# Mutating a minibinder against a Phascolarctobacterium helix-turn-helix protein

The target was a helix-turn-helix domain-containing protein from Phascolarctobacterium.

Target sequence: MWLSVGGMGDVMISEKAMLVGNRIKMMRLAKGLRQKHVADMLTISQSNMSNIESGRSGVNIEHLFTLQEIFACSMNDFFVDIEKSADKSSNKGYTVEDLFKIVAKLKG

Starting minibinder: SRMREEAEEIQKEYGFSEEDQAEVEKLYDDMMEFFNNYYGTPNMPEKFKDFLEDKIEELKANGLEHLIDAFFDLMEIKLFFLKEAQ

The two are predicted to dock like this:
């Protein structure tokens, strides 16, 4: 389950920070790396790493370059899904929320 | 590079085993292939349910039940990306 975004009334979670942060988390999970250890490699706190992955804090460009090395990916990989999904589901009779419901049912 | 080498050392000592990591990478690849093939088609929800059920059963049958939570995490992250694009 994604971290709730409603926990801090004055914190604005930018759309771009959430997209990049979620991508970082996906790549970290795919590499089997623990959040604490990636935070250590970036020389930031685990709390700051958690905020980056949830989009509560922005990631700076120097950290993105380091993450690019860690994940062995291109800078573009942090952003690629935005362009592909823009118009594929709009007229097909379902929403992404419908897909979330399927996941939730199978998790129990 | 030095950061990549350090990440490999850390993953080896503290992360998924090499076998579990390879399985999680396969789950990621299968997820990406599924979404590339079916997202945006009218039968996506039915195919998605089948995909999830089949993968969960495959993980159980192969003694990989401990990876089911990671599989669901990957699915939720992917869906979150897609939701933000709508």
């Amino acid at each position: 389950m994604w971290l709730s975004v409603g926990g801090m009334g004055d914190v604005m979670i930018s759309e771009k920070a959430m997209l990049v942060g979620n991508r970082i988390k996906m790549m970290r999970l795919a590499k089997g790396l623990r959040q604490k250890h990636v935070a250590d490699m970036l020389t930031i706190s685990q709390s700051n790493m958690s905020n980056i992955e949830s989009g509560r804090s922005g990631v700076n460009i120097e950290h993105l370059f380091t993450l690019q090395e860690i994940f062995a990916c291109s800078m573009n990989d942090f952003f690629v899904d935005i362009e592909k999904s823009a118009d594929k589901s709009s007229n097909k009779g379902y929403t992404v929320e419908d897909l979330f419901k399927i996941v939730a049912k199978l998790k129990g | 590079s030095r950061m990549r080498e350090e990440a490999e050392e850390i993953q080896k000592e503290y992360g998924f085993s090499e076998e579990d990591q390879a399985e999680v990478e396969k789950l990621y690849d299968d997820m990406m292939e599924f979404f590339n093939n079916y997202y945006g088609t009218p039968n996506m929800p039915e195919k998605f349910k089948d995909f999830l059920e089949d993968k969960i059963e495959e993980l159980k049958a192969n003694g990989l039940e401990h990876l089911i939570d990671a599989f669901f995490d990957l699915m939720e992250i992917k869906l979150f990306f897609l939701k933000e694009a709508q």

All structures and effects described here were computed, and none was measured by experiment.

## Helix 3 and the loop before it

Binding of the target after Y39F was predicted to remain comparable, so the starting design stayed the incumbent, the best design so far. The binder's Tyr39, in the loop before helix 3, had lain against target Lys88, Ser89, Tyr94 and Leu99. Phenylalanine kept the last two and exchanged the polar pair for Val96, while binder Met31 lost touch with target Met26. The hydroxyl therefore seemed dispensable as long as a ring covered this nonpolar patch.

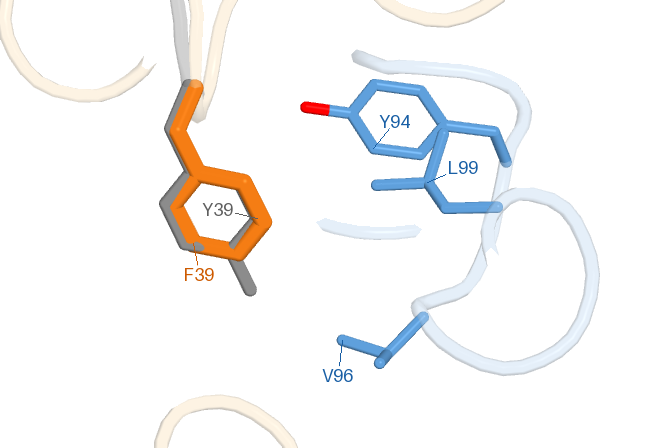
Y39F beside target Tyr94, Val96 and Leu99, with the old binder laid onto the new pose, the old side chain gray, the new one orange and target residues blue. Here and below, any dashes link polar atoms that lie close in one sampled model; the text goes by what most predictions agree on, which may be fewer bonds.

Honestly, the P45V mutant looked like a wash in the predictions, and it was not kept. Pro45, early in binder helix 3, had touched target Tyr94 and Leu99, whereas valine reached only Tyr94. Binder Tyr39 also let go of target Leu99, and the salt bridge from binder Lys78 to target Asp81 disappeared. Apparently none of these contacts was essential.

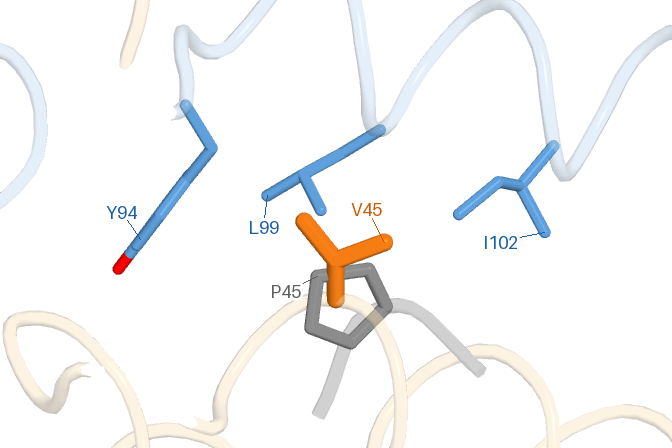
P45V with target Tyr94, Leu99 and Ile102.

In the model, F48Y+L82H rendered the binder far less sticky toward the target. Phe48 on binder helix 3 had nestled among target Leu99, Ile102 and Val103, while Leu82 on helix 4 only grazed target Ser85 and Val96. The mutant could not be placed with confidence, so its contacts were unknown. Burying a hydroxyl among aliphatic side chains would plausibly be costly, but the histidine may have contributed too.

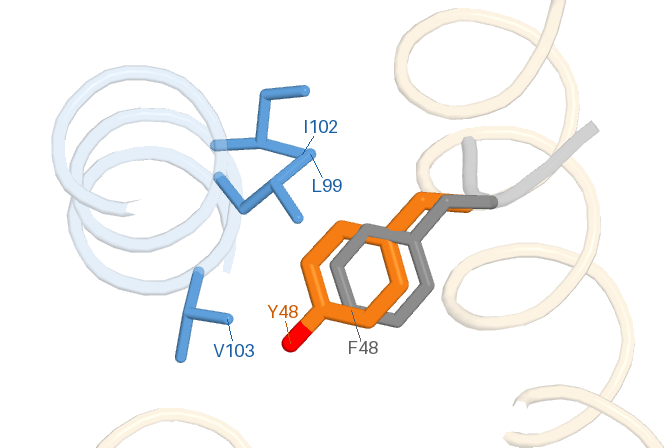
F48Y with target Leu99, Ile102 and Val103.

## Helices 3 and 4 along the target's C-terminal helix

Predicted affinity with L74Y+E76G declined from that of the incumbent. On binder helix 4, Leu74 had only brushed target Met26 and Leu29, but Glu76 had rested on target Val103 and formed a salt bridge with Lys107. No reliable pose emerged for the mutant. Glycine cannot supply that charge and tends to destabilize helices, which offered one explanation, although its effect could not be separated from that of the bulky tyrosine.

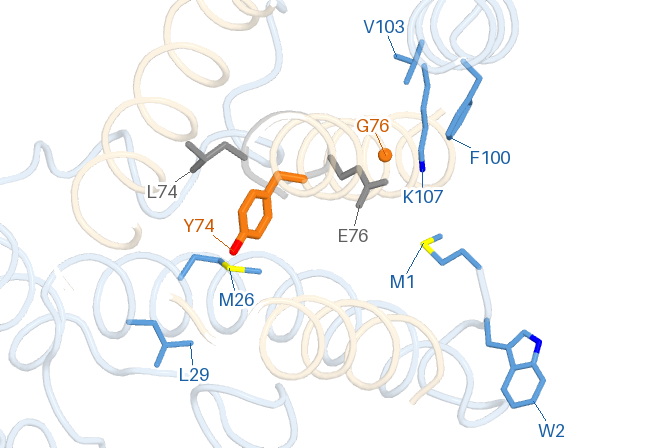
L74Y+E76G with target Met1, Trp2, Met26, Leu29, Phe100, Val103 and Lys107.

Computed binding deteriorated after K78Y+K83A. These two lysines on binder helix 4 had each paired with a target carboxylate, Lys78 with Asp81 and Lys83 with Glu97, and Lys83 had also leaned on target Val96. The mutant's placement was uncertain. Since the Lys78 bridge had vanished harmlessly in P45V, suspicion fell on the loss of Lys83 or on the new tyrosine's bulk.

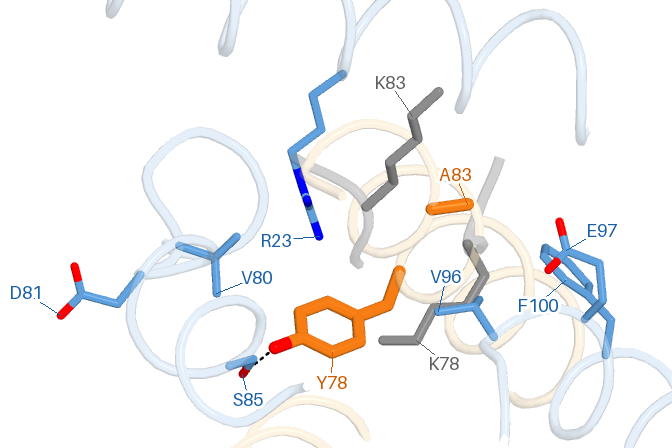
K78Y+K83A with target Arg23, Val80, Asp81, Ser85, Val96, Glu97 and Phe100.

The P45L+F48L mutant looked about even with the incumbent in the calculations and did not replace it. Binder Leu45 kept target Tyr94 and met Asp98 and Ile102 instead of Leu99. Binder Leu48 held target Leu99 and Ile102 but no longer reached Val103, which binder Met75 and Leu79 now covered. Binder Leu82 also gained target Val96, while the binder's Met31, Lys49 and Lys78 each lost a partner. This face seemed able to repack around different hydrophobic side chains at little net cost.

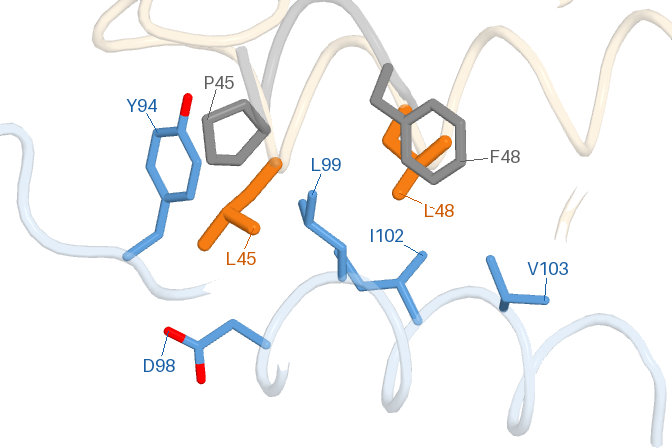
P45L+F48L with target Tyr94, Asp98, Leu99, Ile102 and Val103.

E76K made the binder less sticky toward the target, as modelled. It put a positive charge on helix 4 where the binder's glutamate had paired with target Lys107 and touched Val103. There was no trustworthy pose to inspect, but glycine and lysine at this position both removed the carboxylate, and both appeared in poorer designs. Loss of the salt bridge was the simplest shared explanation, perhaps with added repulsion here.

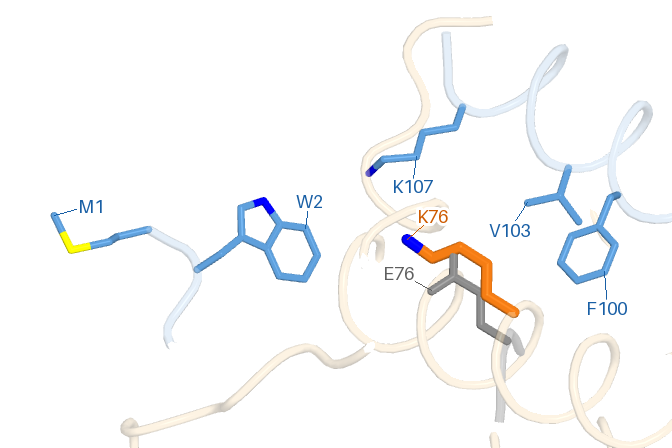
E76K with target Met1, Trp2, Phe100, Val103 and Lys107.

## The edge of helix 1

Predicted affinity with E6D showed no real departure from the incumbent, which stayed in place. Glu6 on binder helix 1 had made only glancing contact with target Met41, and the shorter aspartate made no lasting contact at all. Keeping the charge while trimming a peripheral side chain apparently mattered little. The bridge from binder Lys78 to target Asp81 again dropped out without evident penalty.

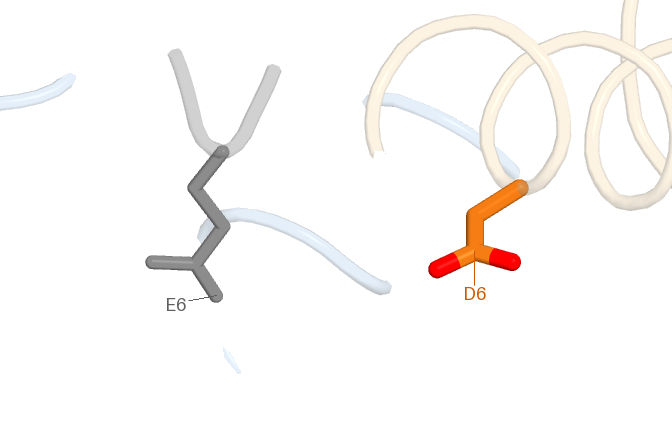
E6D, with the old binder laid onto the new pose and no target residue near enough to draw.

## The hydrophobic face of helix 4

Binding was predicted to deteriorate after D73I+L79I. Binder Asp73 had scarcely reached target Leu29, whereas binder Leu79 had sat against target Val96, Leu99 and Phe100. The mutant gave no dependable pose. Isoleucine is as greasy as leucine but branches nearer the backbone, so shape may have mattered at position 79, though removing the charge at position 73 could also have been responsible.

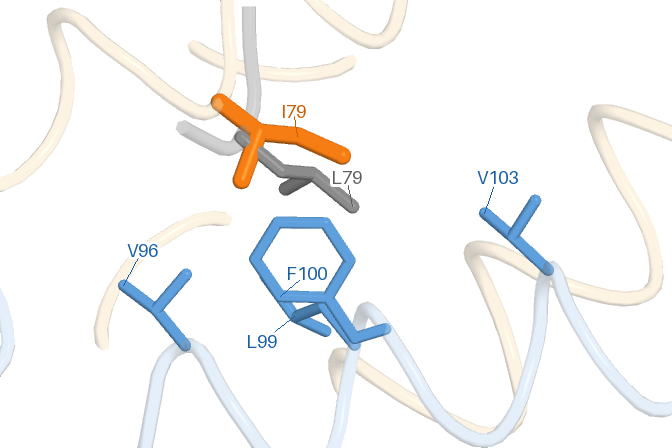
L79I with target Val96, Leu99, Phe100 and Val103, the mutant laid onto the earlier design's pose.

Frankly, the P42M+L79W mutant looked like a long step backward in the predictions. Pro42, in the binder loop, had lain at the fringe of target Lys92 and Tyr94, and the other mutation again removed the leucine facing target Val96, Leu99 and Phe100. The new contacts could not be established. Two poorer mutants sharing position 79 suggested a site fitted to leucine, which tryptophan might overfill, but neither isolated that position.

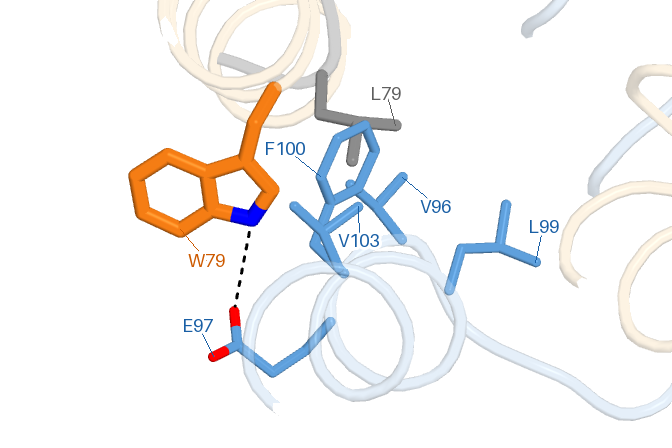
L79W with target Val96, Glu97, Leu99, Phe100 and Val103.

F72T left the modelled binder less sticky toward the target. The ring of binder Phe72 had spanned target Val103, Leu106 and Lys107, near the end of the target's last helix. Threonine is small, polar and a mediocre helix former. Although the mutant's docking remained unresolved, lost hydrophobic coverage was a likely reason for the decline.

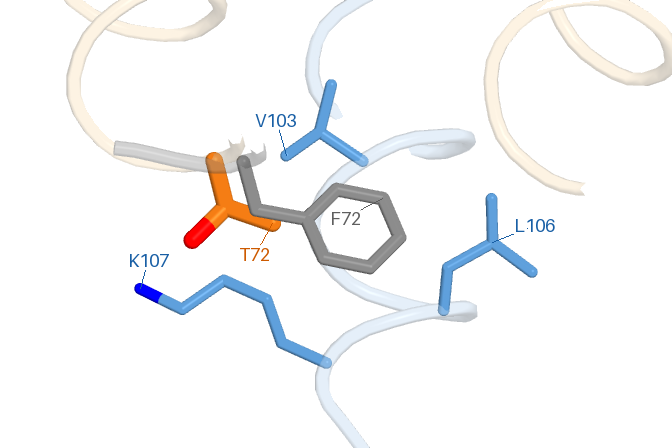
F72T with target Val103, Leu106 and Lys107.

Computed affinity with P42G+F80Y stayed about level, leaving the starting design as the incumbent. Binder Gly42 retained only a faint touch on target Lys92. Binder Phe80 had rested against target Met18 and Asn22, whereas tyrosine merely skimmed Asn22 and Phe100. A close approach of like charges, binder Glu84 and target Glu15, also disappeared. Either both positions were tolerant, or that relief offset the looser packing.

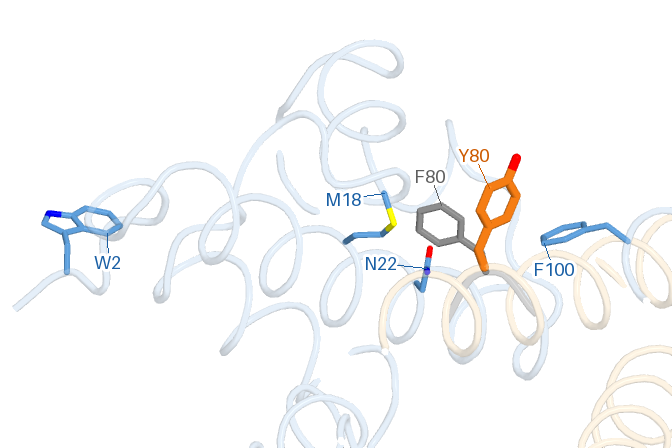
F80Y with target Trp2, Met18, Asn22 and Phe100.

## Helix 1 and the end of helix 4

Predicted binding improved after E9I, and this mutant became the incumbent. Glu9 on binder helix 1 had had no stable partner, but isoleucine settled against target Leu29 and the pose shifted. Binder Glu13 now formed a salt bridge with target Arg28 and also touched Leu29, while binder Glu76 reached target Met26.

In exchange, binder Gln21 lost its hydrogen bond to the backbone of target Lys31, and binder Tyr28 and Met31 left target Met26. A reasonable reading was that a nonpolar side chain gave helix 1 a foothold on the target leucine and brought the acid one turn along within reach of the arginine. E9I was carried forward.

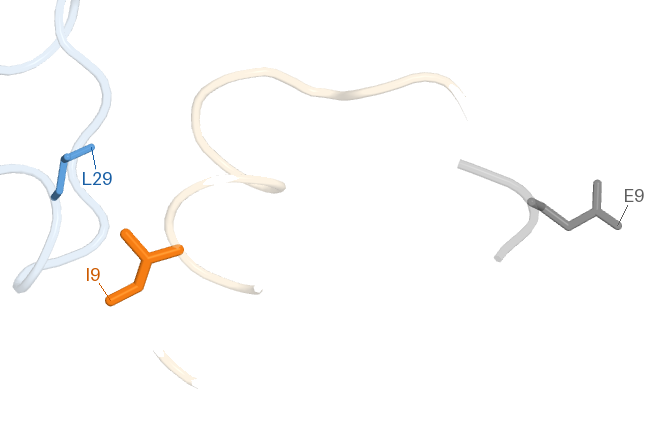
E9I with target Leu29, the old binder laid onto the new pose.

Against this new incumbent, the E13D+K83M mutant looked like a step backward in the calculations. Binder Asp13 held neither of the glutamate's target partners, Arg28 and Leu29. Binder Lys83 had touched target Val80, Val96 and Glu97, and methionine lay against Val96, Glu97 and Phe100 but could not keep the salt bridge to Glu97.

The pose shifted as well, parting binder Ile9 from target Leu29 and binder Glu76 from target Met26. Some earlier packing returned, including binder Phe16 on target Gly32 and binder Tyr28 on target Met26, evidently without making up the difference. With two salt bridges gone together, this mutant alone could not apportion the blame.

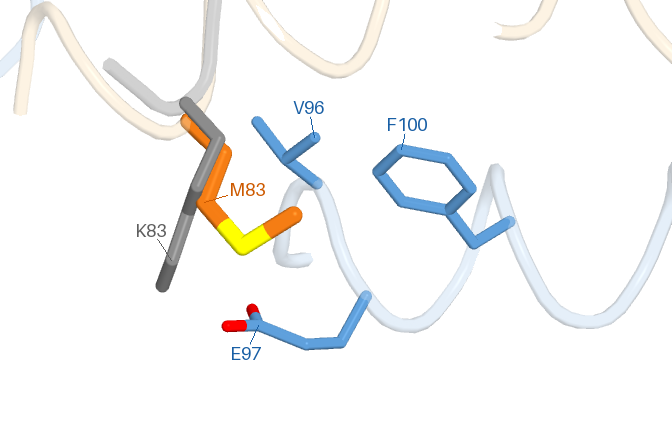
K83M with target Val96, Glu97 and Phe100, the old binder laid onto the new pose.

K83M by itself rendered the binder less sticky in the model. Methionine found company in target Asp81, Val96 and Phe100, but the lysine's bridge to target Glu97 was gone, and binder Phe80 lost target Ala30. Here the cost belonged to position 83. Extra nonpolar contact seemed a poor substitute for the charge pair, an inference that also fitted the earlier mutant carrying alanine there.

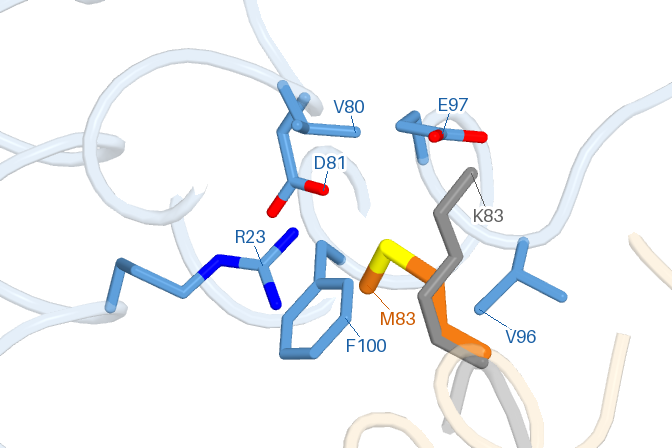
K83M with target Arg23, Val80, Asp81, Val96, Glu97 and Phe100.

Predicted affinity with E13D+E18P fell below the incumbent's. The binder took up a different pose, in which its Asp13 had no persistent partner to replace target Arg28 and Leu29. Position 18, on binder helix 2, made no steady contact as either glutamate or proline, so contacts did not explain its part. Proline might have disturbed that helix, or the shorter acid might have been enough to cause the decline.

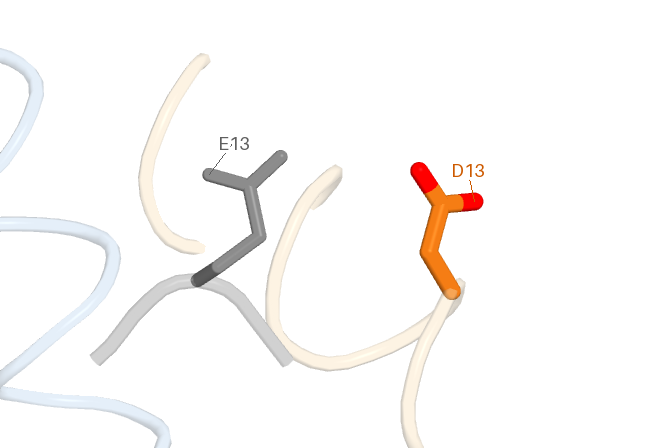
E13D, with the old binder laid onto the new pose and no target residue within drawing range.

Binding of the target after E6A+E13D was predicted to improve greatly, making this mutant the incumbent. Binder Ala6 just brushed target Leu29, where Glu6 had had no steady contact. Binder Asp13 gave up the glutamate's contact with Leu29 but formed salt bridges with both Arg28 and Arg34 of the target. It also lay against target Arg34 and Gln35, hydrogen bonded to the Gln35 backbone, and used its own backbone to bond with target Gln46.

Nearby, binder Ile9 added target Gly32 and Leu33, and binder Arg2 gained a hydrogen bond to the backbone of target Ala30. Binder Phe80 and Glu84 both lost target Arg23. Aspartate at position 13 had appeared in two poorer mutants, so its fit seemed to depend on context. Removing Glu6 may have let helix 1 seat more closely, but neither mutation was tested alone, and the credit belonged to the pair.

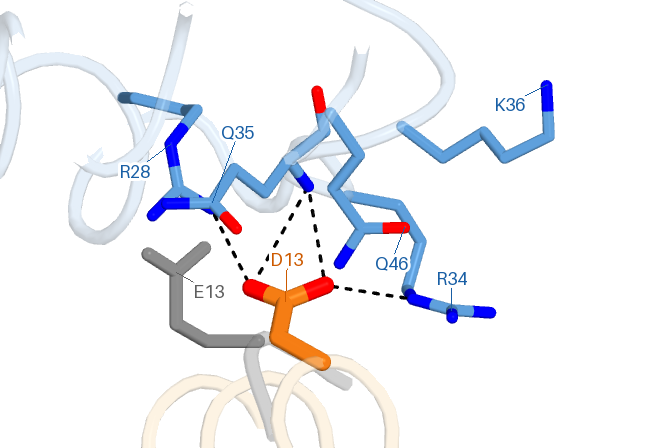
E13D with target Arg28, Arg34, Gln35, Lys36 and Gln46, the old binder laid onto the new pose.

## The whole interface

The best design overall was E6A+E9I+E13D, which had a confidently modelled interface and was predicted to bind far better than the start.

Final sequence: SRMREAAEIIQKDYGFSEEDQAEVEKLYDDMMEFFNNYYGTPNMPEKFKDFLEDKIEELKANGLEHLIDAFFDLMEIKLFFLKEAQ

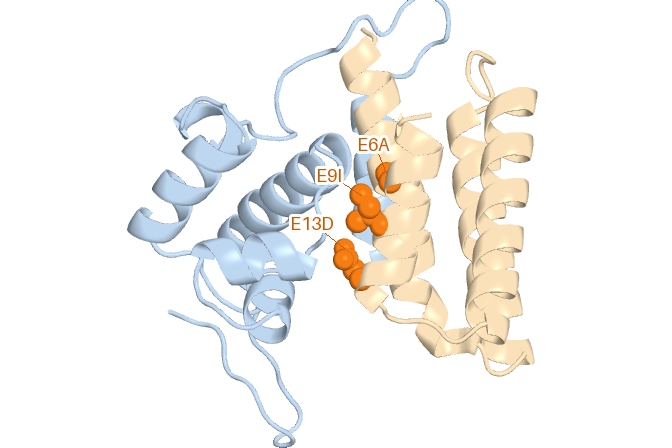
The final complex, with the target pale blue, the binder pale orange and the side chains of E6A+E9I+E13D as orange spheres.

Along the target's stretch from Tyr94 to Lys107, the predictions favored a hydrophobic binder surface flanked by complementary charges. Binder Tyr39, Met44, Pro45, Phe48, Leu52, Phe72 and Leu79 supplied the packing, with an acid at position 76 facing target Lys107 and a lysine at 83 facing target Glu97. Some nonpolar exchanges at binder positions 39, 45 and 48 were tolerated.

Around the target's Met26 to Gln35, binder Ile77, Phe80 and Phe81 covered nonpolar side chains. Here the predictions favored isoleucine at binder position 9 against target Leu29 and the following loop, and aspartate at 13 pairing with target Arg28 and Arg34 when accompanied by alanine at binder position 6.

They argued most directly against a small polar residue at binder position 72, charge reversal at 76 and trading the charge at 83 for grease. With less certainty, since the evidence came from double mutants, they also discouraged adding a hydroxyl to binder Phe48 or altering the shape of binder Leu79.